# Refining a minibinder against S-adenosylmethionine decarboxylase

The starting design was a 93-residue minibinder that laid its β-sheet across a helix of the target, S-adenosylmethionine decarboxylase proenzyme from Bacillota. All structures and binding effects described here were predicted by computation, not measured.

Target: MKLTGKHLLVDMYGCSFKTLDDLALIKEAMLTAIADANMTLLNFSYQKIEPQGLAACALLAESHLSIHTYPTLGYAAIDVYTSSDRSRPDKAISVLKTFLKPEKVKATTIKRGDFGSEKDMKPKIKVTSAPLRRVKNTGAKVLKLLSRNH

Starting design: GMEPRDLVRALRAAARYLERNAGDRRRSRKRFRLRTSDGRRIITIIIVNNGEAPTVIIFDDEDGVSFAARLPDPYALIREVRRAAREAAREAA

Modelled complex:
């Protein structure tokens, strides 16, 4: 099986200060984009940045979605990666545009994991079993997600 | 995190919407906003039908995501949302 990933690096310019400094709006925008883009949310983290702006990152089963906002510049840096052909990263960006209402968008698409052949995807080192290390997540909220196949 | 009684209200609202719209296969996005019982926070419920697998996400303006589910069968999604509401109701008692 050939792994093909799609990575979108998106710059949004000319957004309003109010929009880019509004955590509730950015959170809603990202969560709506994830749902509309057929992506499975595993975890969502965010932090306000002093003196203004915010960072947010969504861990997804197939991918990730991140945003950093710079309200005084009217600028948002957005990163979306997916390895699933059922995910729609372009749709996620379209949804974010409806919330952030940028005047200008610059997008770069990068292909990831294109090895060209099955042989290129085989590990060149021997893989051995090792105990998994457990990390305690104090205060972390665990989302309940359901698999499709019932 | 979200108080159990507030989560019950949000889950029940989501279930009612899903039940009324279970037969509609068209793409849609619906957003509900409720205040928490103490009036200090806004709860947001996002329900998205993307033509493939409907999604429910519930969060407030201060905490992380309190509930998320995505299932291709809308009736299975309703059952899961209703199950979660019963669970949260037991915690609120």
């Amino acid at each position: 099986m050939k792994l093909t990933g799609k990575h979108l690096l998106v710059d949004m310019y000319g957004c309003s200060f109010k929009t880019l400094d509004d955590l509730a709006l950015i959170k809603e925008a990202m969560l709506t984009a994830i749902a509309d883009a057929n992506m499975t949310l595993l975890n969502f983290s965010y932090q306000k940045i002093e003196p203004q702006g915010l960072a947010a990152c969504a861990l997804l089963a197939e991918s990730h979605l991140s945003i950093h906002t710079y309200p005084t510049l009217g600028y948002a840096a957005i990163d979306v990666y997916t390895s699933s052909d059922r995910s729609r990263p372009d749709k996620a960006i379209s949804v974010l545009k409806t919330f952030l209402k940028p005047e200008k968008v610059k997008a770069t698409t990068i292909k990831r994991g294109d090895f060209g052949s099955e042989k290129d995807m085989k590990p060149k080192i021997k893989v051995t079993s090792a105990p998994l290390r457990r990390v305690k997540n104090t205060g972390a909220k665990v989302l309940k997600l359901l698999s499709r196949n019932h | 995190g979200m108080e159990p009684r507030d989560l019950v209200r949000a889950l029940r609202a989501a279930a009612r919407y899903l039940e009324r719209n279970a037969g509609d296969r068209r793409r849609s996005r619906k957003r509900f906003r409720l205040r928490t019982s103490d009036g200090r926070r806004i709860i947001t419920i996002i329900i998205v039908n993307n033509g493939e697998a409907p999604t429910v996400i519930i969060f407030d303006d201060e905490d992380g995501v309190s509930f998320a589910a995505r299932l291709p069968d809308p009736y299975a999604l309703i059952r899961e949302v209703r199950r979660a509401a019963r669970e949260a109701a037991r915690e609120a008692a």

Binder residues Ile46, Ile57 and Phe59 gathered around target Leu31, while Val48 and Thr55 covered target Ala35. The binder's Arg31 and Arg33 formed salt bridges with target Glu28, and its Arg29 with target Asp36. Each step made replacements in the best binder so far, called the parent.

## Step 1. Position 61

With threonine in place of Asp61, the predicted result was a loss of binding relative to the parent. The loop aspartate had only grazed target Ala24 and Lys27. The variant could not be placed reliably on the target, leaving the loss unexplained.

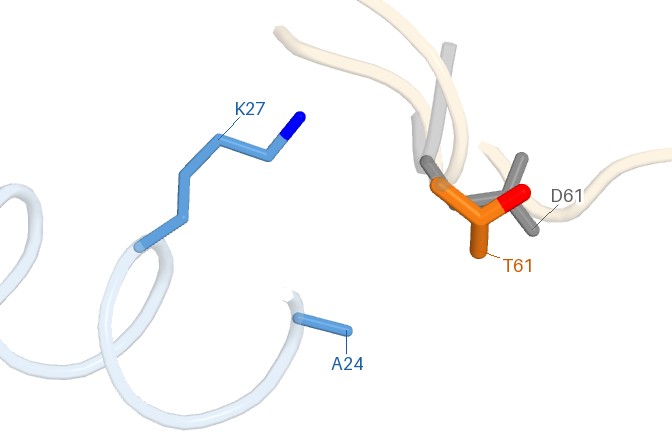
Threonine in place of Asp61 near target Ala24 and Lys27, with the old side chain gray, the new one orange and target residues blue. In every panel, a dashed line is a polar contact in that particular model; the discussion ignores those that don't recur across predictions.

## Step 2. Position 59

Tyrosine in place of Phe59 undermined the modelled interaction. Both rings lay against target Lys27, Glu28 and Leu31, but the binder shifted, perhaps to accommodate the added hydroxyl.

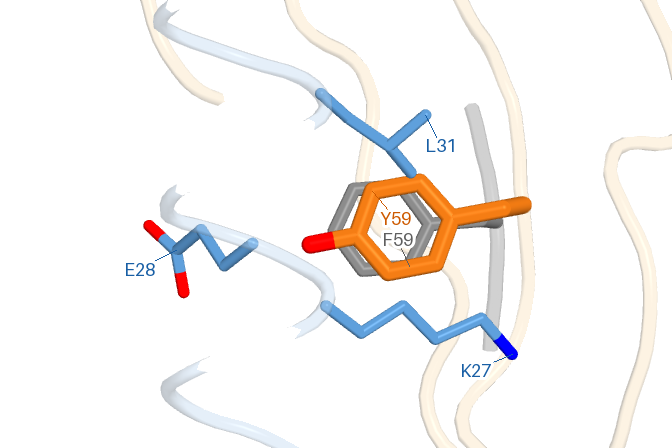
Tyrosine in place of Phe59, with target Lys27, Glu28 and Leu31.

## Step 3. Position 71

Glutamine in place of Leu71 greatly strengthened predicted binding and was carried forward. The leucine, on the fourth strand, had brushed target Arg148, whereas glutamine made no lasting contact. A polar side chain may have suited the site better, but the contacts did not explain so large a gain.

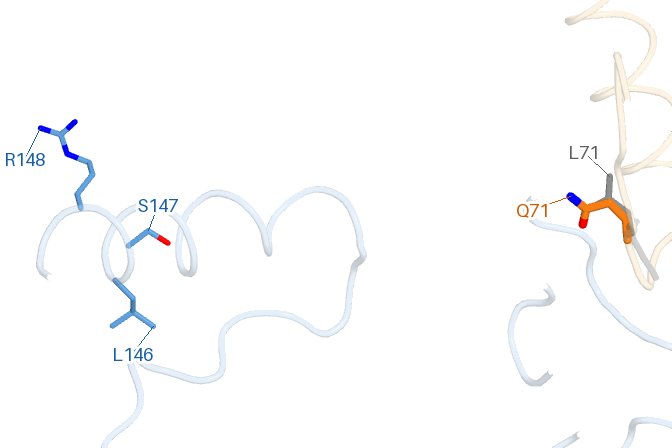
Glutamine in place of Leu71, with target Leu146, Ser147 and Arg148.

## Step 4. Positions 52 and 59

The variant with tyrosine in place of Glu52 and leucine in place of Phe59 was predicted to bind worse. Glutamate had made a hydrogen bond to target Asn38 and a salt bridge to target Arg88, both of which the uncharged tyrosine merely skimmed. Leucine reached target Leu31 but no longer Lys27 or Glu28. Either loss could have been responsible.

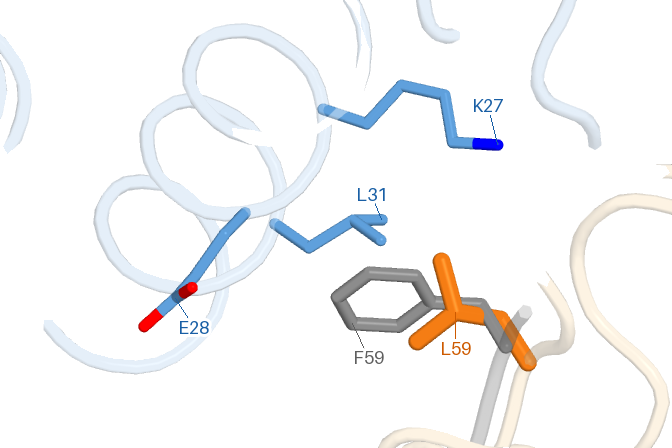
Leucine in place of Phe59, with target Lys27, Glu28 and Leu31.

## Step 5. Position 40

For glutamate in place of Arg40, the computed result was a loss relative to the parent. Neither residue held a contact with the target from this loop. Binder Asn50 lost its hydrogen bond to target Asn38, however, suggesting that the charge reversal acted indirectly.

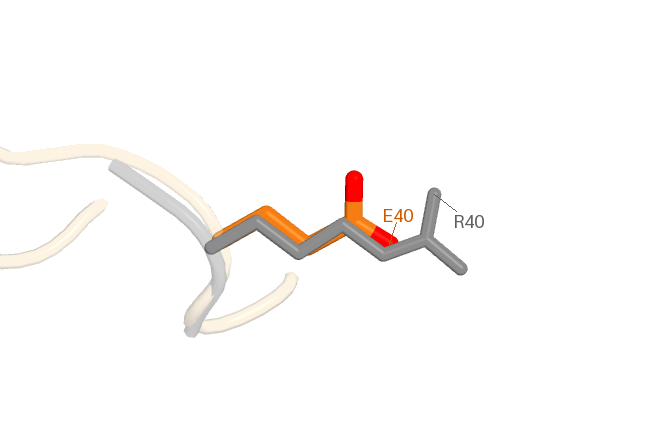
Glutamate in place of Arg40, with no target residue near enough to draw.

## Step 6. Positions 62 and 70

With glutamine in place of Glu62 and tyrosine in place of Arg70, the predicted interaction was undermined. Position 62 kept its backbone hydrogen bond to target Tyr46. Arginine had hydrogen-bonded to target Asn38 and Thr40, whereas tyrosine only grazed target Thr40 and Leu146 as the binder moved. Those lost bonds offered a plausible cause, though neither replacement was tested alone.

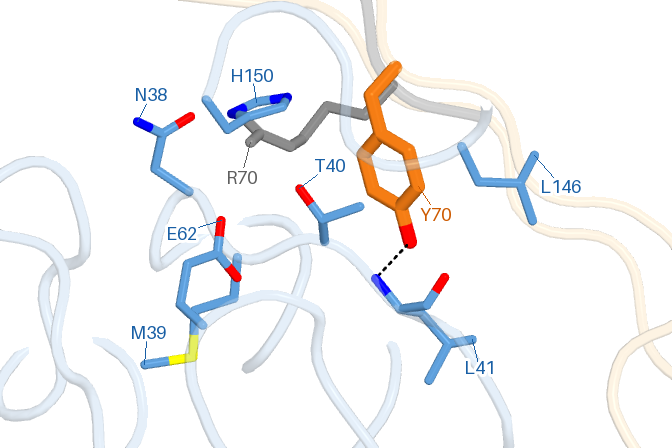
Tyrosine in place of Arg70, with target residues including Asn38, Thr40 and Leu146.

## Step 7. Positions 64 and 70

Methionine in place of Gly64 and proline in place of Arg70 greatly weakened predicted binding. Methionine gained packing against target Leu31, Leu41 and Phe44, but proline, which fits poorly in strands, kept none of arginine's contacts. The binder shifted, breaking the salt bridge from its Arg29 to target Asp36 and rearranging its loop's backbone hydrogen bonds. The added hydrophobic contact apparently could not compensate.

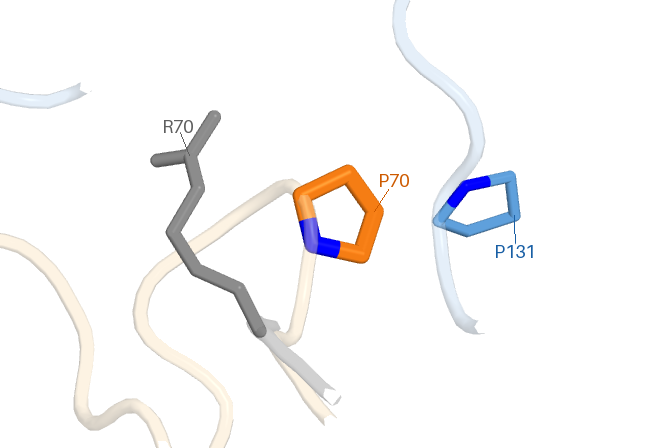
Proline in place of Arg70 near target Pro131, with the old binder superimposed on the new pose.

## Step 8. Positions 59 and 66

The variant with tyrosine in place of Phe59 and proline in place of Ser66 was predicted to bind better, and became the parent. Serine had made no stable contact, but proline's nonpolar ring settled against target Leu41 and Phe44. Tyrosine rested on target Lys27 and Leu31, no longer on Glu28. As the binder shifted, the backbone of its Glu62 switched partners from target Tyr46 to Lys27.

Since tyrosine alone had been unfavorable in step 2, proline probably supplied the gain or helped tyrosine fit, although the parent had also acquired Gln71 since then.

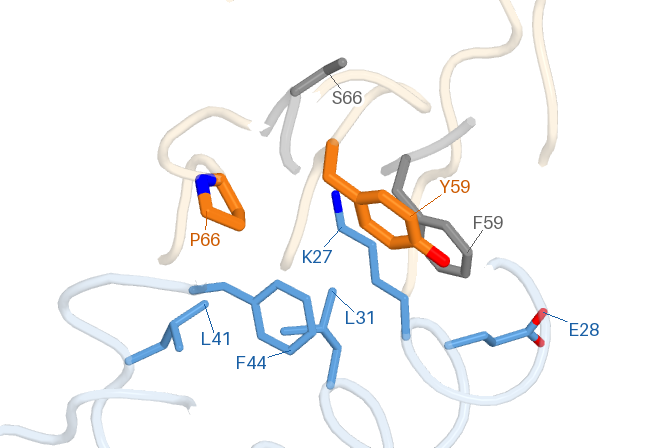
Tyrosine in place of Phe59 and proline in place of Ser66, with target Lys27, Glu28, Leu31, Leu41 and Phe44.

## Step 9. Positions 13, 53, 61 and 71

Leucine in place of Ala13, glycine in place of Ala53, threonine in place of Asp61 and glutamate in place of Gln71 gave a predicted gain over the parent. All four were carried forward.

Only threonine engaged the target steadily, nestling against its Leu23 and Ala24 and making a backbone hydrogen bond to its Lys27. A methyl group plausibly suited that nonpolar patch better than a carboxylate. In the new pose, binder Arg27 and Glu62 gained salt bridges to target Asp36 and Lys48, respectively, while binder Pro66 lost its packing. The same threonine had been unfavorable in step 1, so any benefit seemed to depend on the other replacements now present.

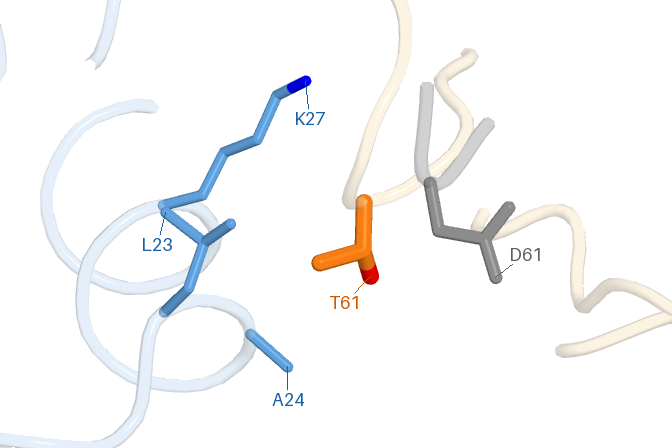
Threonine in place of Asp61, with target Leu23, Ala24 and Lys27.

## Step 10. Position 61

Isoleucine in place of Thr61 undermined the computed interaction. It kept the contacts with target Ala24 and Lys27 but lost target Leu23. Binder Pro66 regained its packing, while Glu62 lost its salt bridge to target Lys48 and Val65 left target Leu41. The bulkier side chain may have reseated the loop.

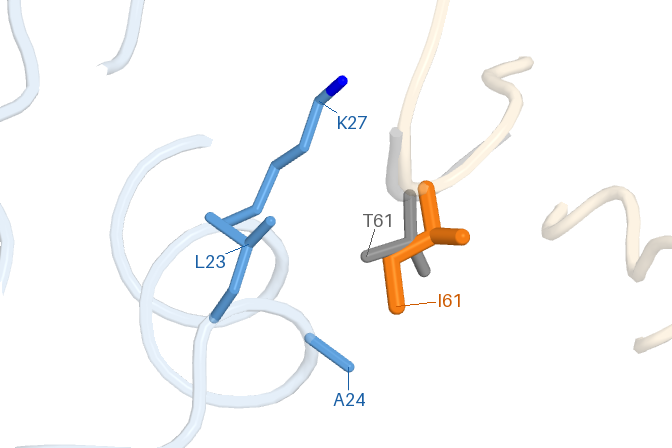
Isoleucine in place of Thr61, with target Leu23, Ala24 and Lys27.

## Step 11. Positions 59, 62, 64 and 70

Valine in place of Tyr59, lysine in place of Glu62, serine in place of Gly64 and glutamate in place of Arg70 sharply weakened predicted binding. No reliable bound arrangement emerged. Removing the ring from target Leu31 and reversing the charge facing target Lys48 could both have hurt, but the effects could not be separated.

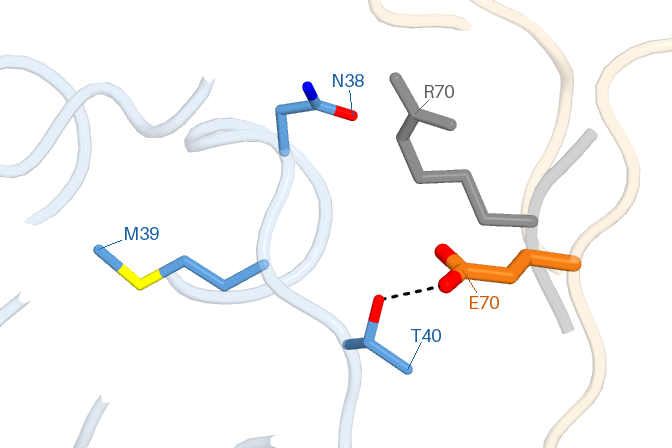
Glutamate in place of Arg70, with target Asn38, Met39 and Thr40.

## Step 12. Positions 13, 45, 59 and 61

The variant with arginine in place of Leu13, valine in place of Ile45, phenylalanine in place of Tyr59 and aspartate in place of Thr61 was predicted to bind far worse. Phenylalanine recovered contact with target Glu28, but aspartate lost all of threonine's contacts, and the shifted binder lost its salt bridge to target Lys48. Binder positions 13 and 45 made no steady target contact, so any effect there was presumably through the fold.

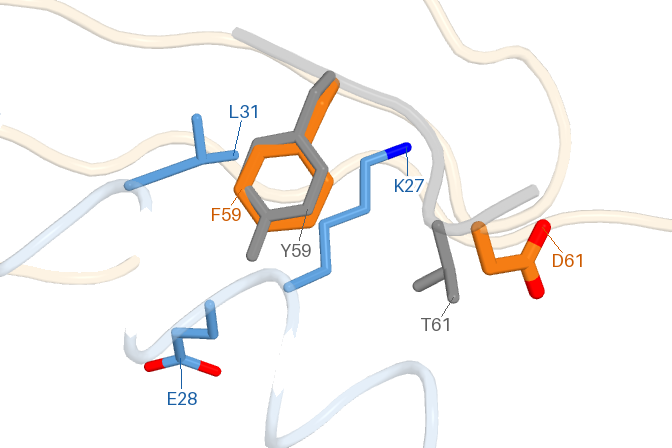
Phenylalanine in place of Tyr59 and aspartate in place of Thr61, with target Lys27, Glu28 and Leu31 and the old binder superimposed on the new pose.

## Step 13. Position 50

For lysine in place of Asn50, the predicted result was a large loss relative to the parent. Asparagine had lain against target Asp36 and hydrogen-bonded to its backbone. Lysine, despite its complementary charge, found no lasting partner. The binder shifted, separating its Arg27 from target Asp36, Glu52 from target Asn38 and Thr61 from target Leu23. The short amide apparently helped hold the wider interface in register.

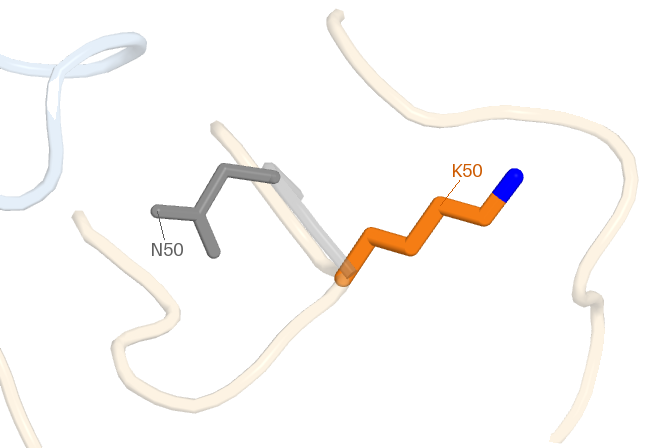
Lysine in place of Asn50, with the old binder superimposed on the new pose and no target residue near enough to draw.

## Step 14. Positions 17, 37, 48 and 70

With tryptophan in place of Tyr17, arginine in place of Ser37, threonine in place of Val48 and glutamate in place of Arg70, the modelled interaction was severely undermined. The first two made no steady contact, and threonine preserved the packing against target Ala35 and Asp36. Glutamate bonded to target Thr40 instead of Asn38. The binder moved, and its Arg27 and Asn50 lost their bonds to target Asp36, which new Asn50 bonds nearby apparently did not offset.

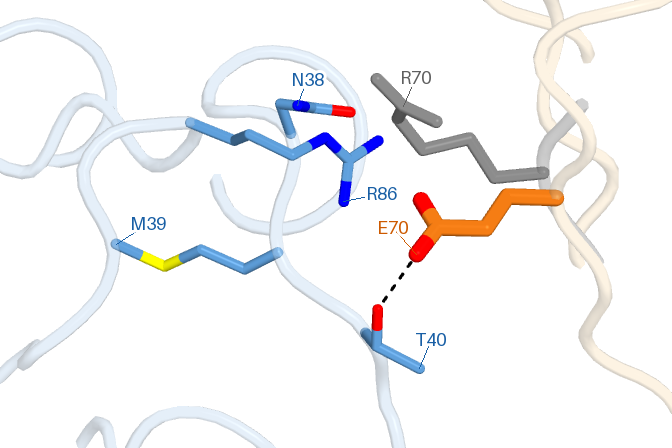
Glutamate in place of Arg70, with target Asn38, Met39, Thr40 and Arg86.

## Step 15. Positions 42, 53, 59 and 65

Arginine in place of Ile42, serine in place of Gly53, phenylalanine in place of Tyr59 and proline in place of Val65 greatly weakened predicted binding. Arginine made no stable contact, serine brushed target Asn38, and phenylalanine added target Glu28. Proline lost valine's hold on target Leu41, and in the shifted pose binder Thr61 let go of target Leu23 and Lys27. Consecutive prolines may have distorted the loop, though this was not tested separately.

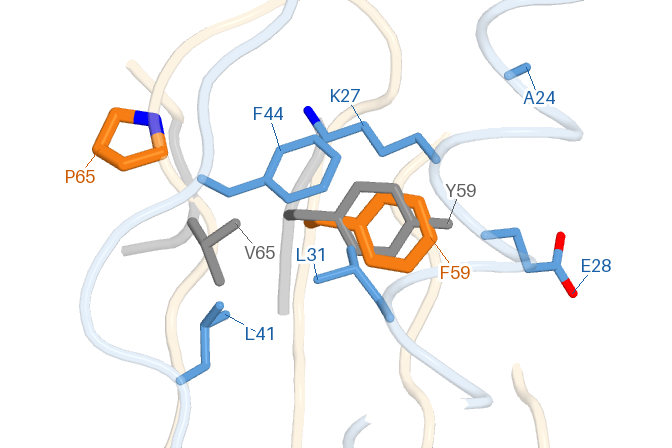
Phenylalanine in place of Tyr59 and proline in place of Val65, with target residues including Lys27, Leu31 and Leu41.

## The final design and what the target wanted

The best design came from step 9 and was predicted to bind far better than the start. It carried Leu13, Gly53, Tyr59, Thr61, Pro66 and Glu71.

Final design: GMEPRDLVRALRLAARYLERNAGDRRRSRKRFRLRTSDGRRIITIIIVNNGEGPTVIIYDTEDGVPFAAREPDPYALIREVRRAAREAAREAA

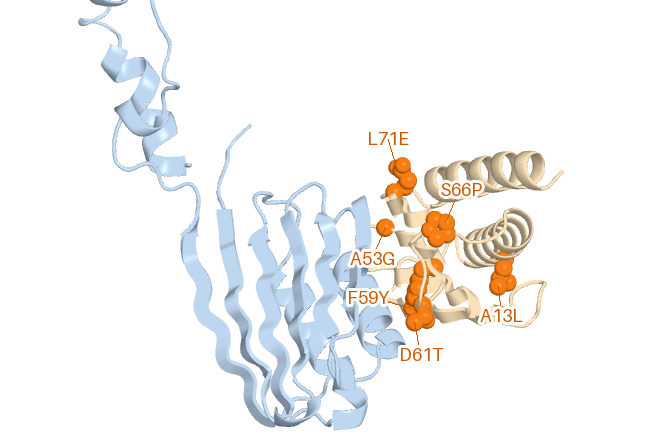
The final complex, with the target pale blue, the binder pale orange and side chains that differ from the start as orange spheres.

The predictions favored a largely nonpolar sheet face over target Leu31 and Ala35, supplied by binder Val48, Thr55, Ile57 and an aromatic ring at 59, with Val65 covering target Leu41. Complementary charges surrounded it: binder arginines 27, 29, 31 and 33, never themselves varied, faced target Asp36 and Glu28, while binder glutamates 52 and 62 faced target Arg88 and Lys48.

They also favored a short amide at binder position 50 for the backbone of target Asp36, arginine at 70 for target Asn38, and a polar residue over leucine at 71. Tyr59 and the small Thr61 were favored only in combination with other replacements, in designs containing Pro66. The choices to avoid, by the same predictions, were lysine at 50, isoleucine at 61 and glutamate at 40 and, less certainly because they came in groups, shrinking the ring at 59 or replacing Arg70.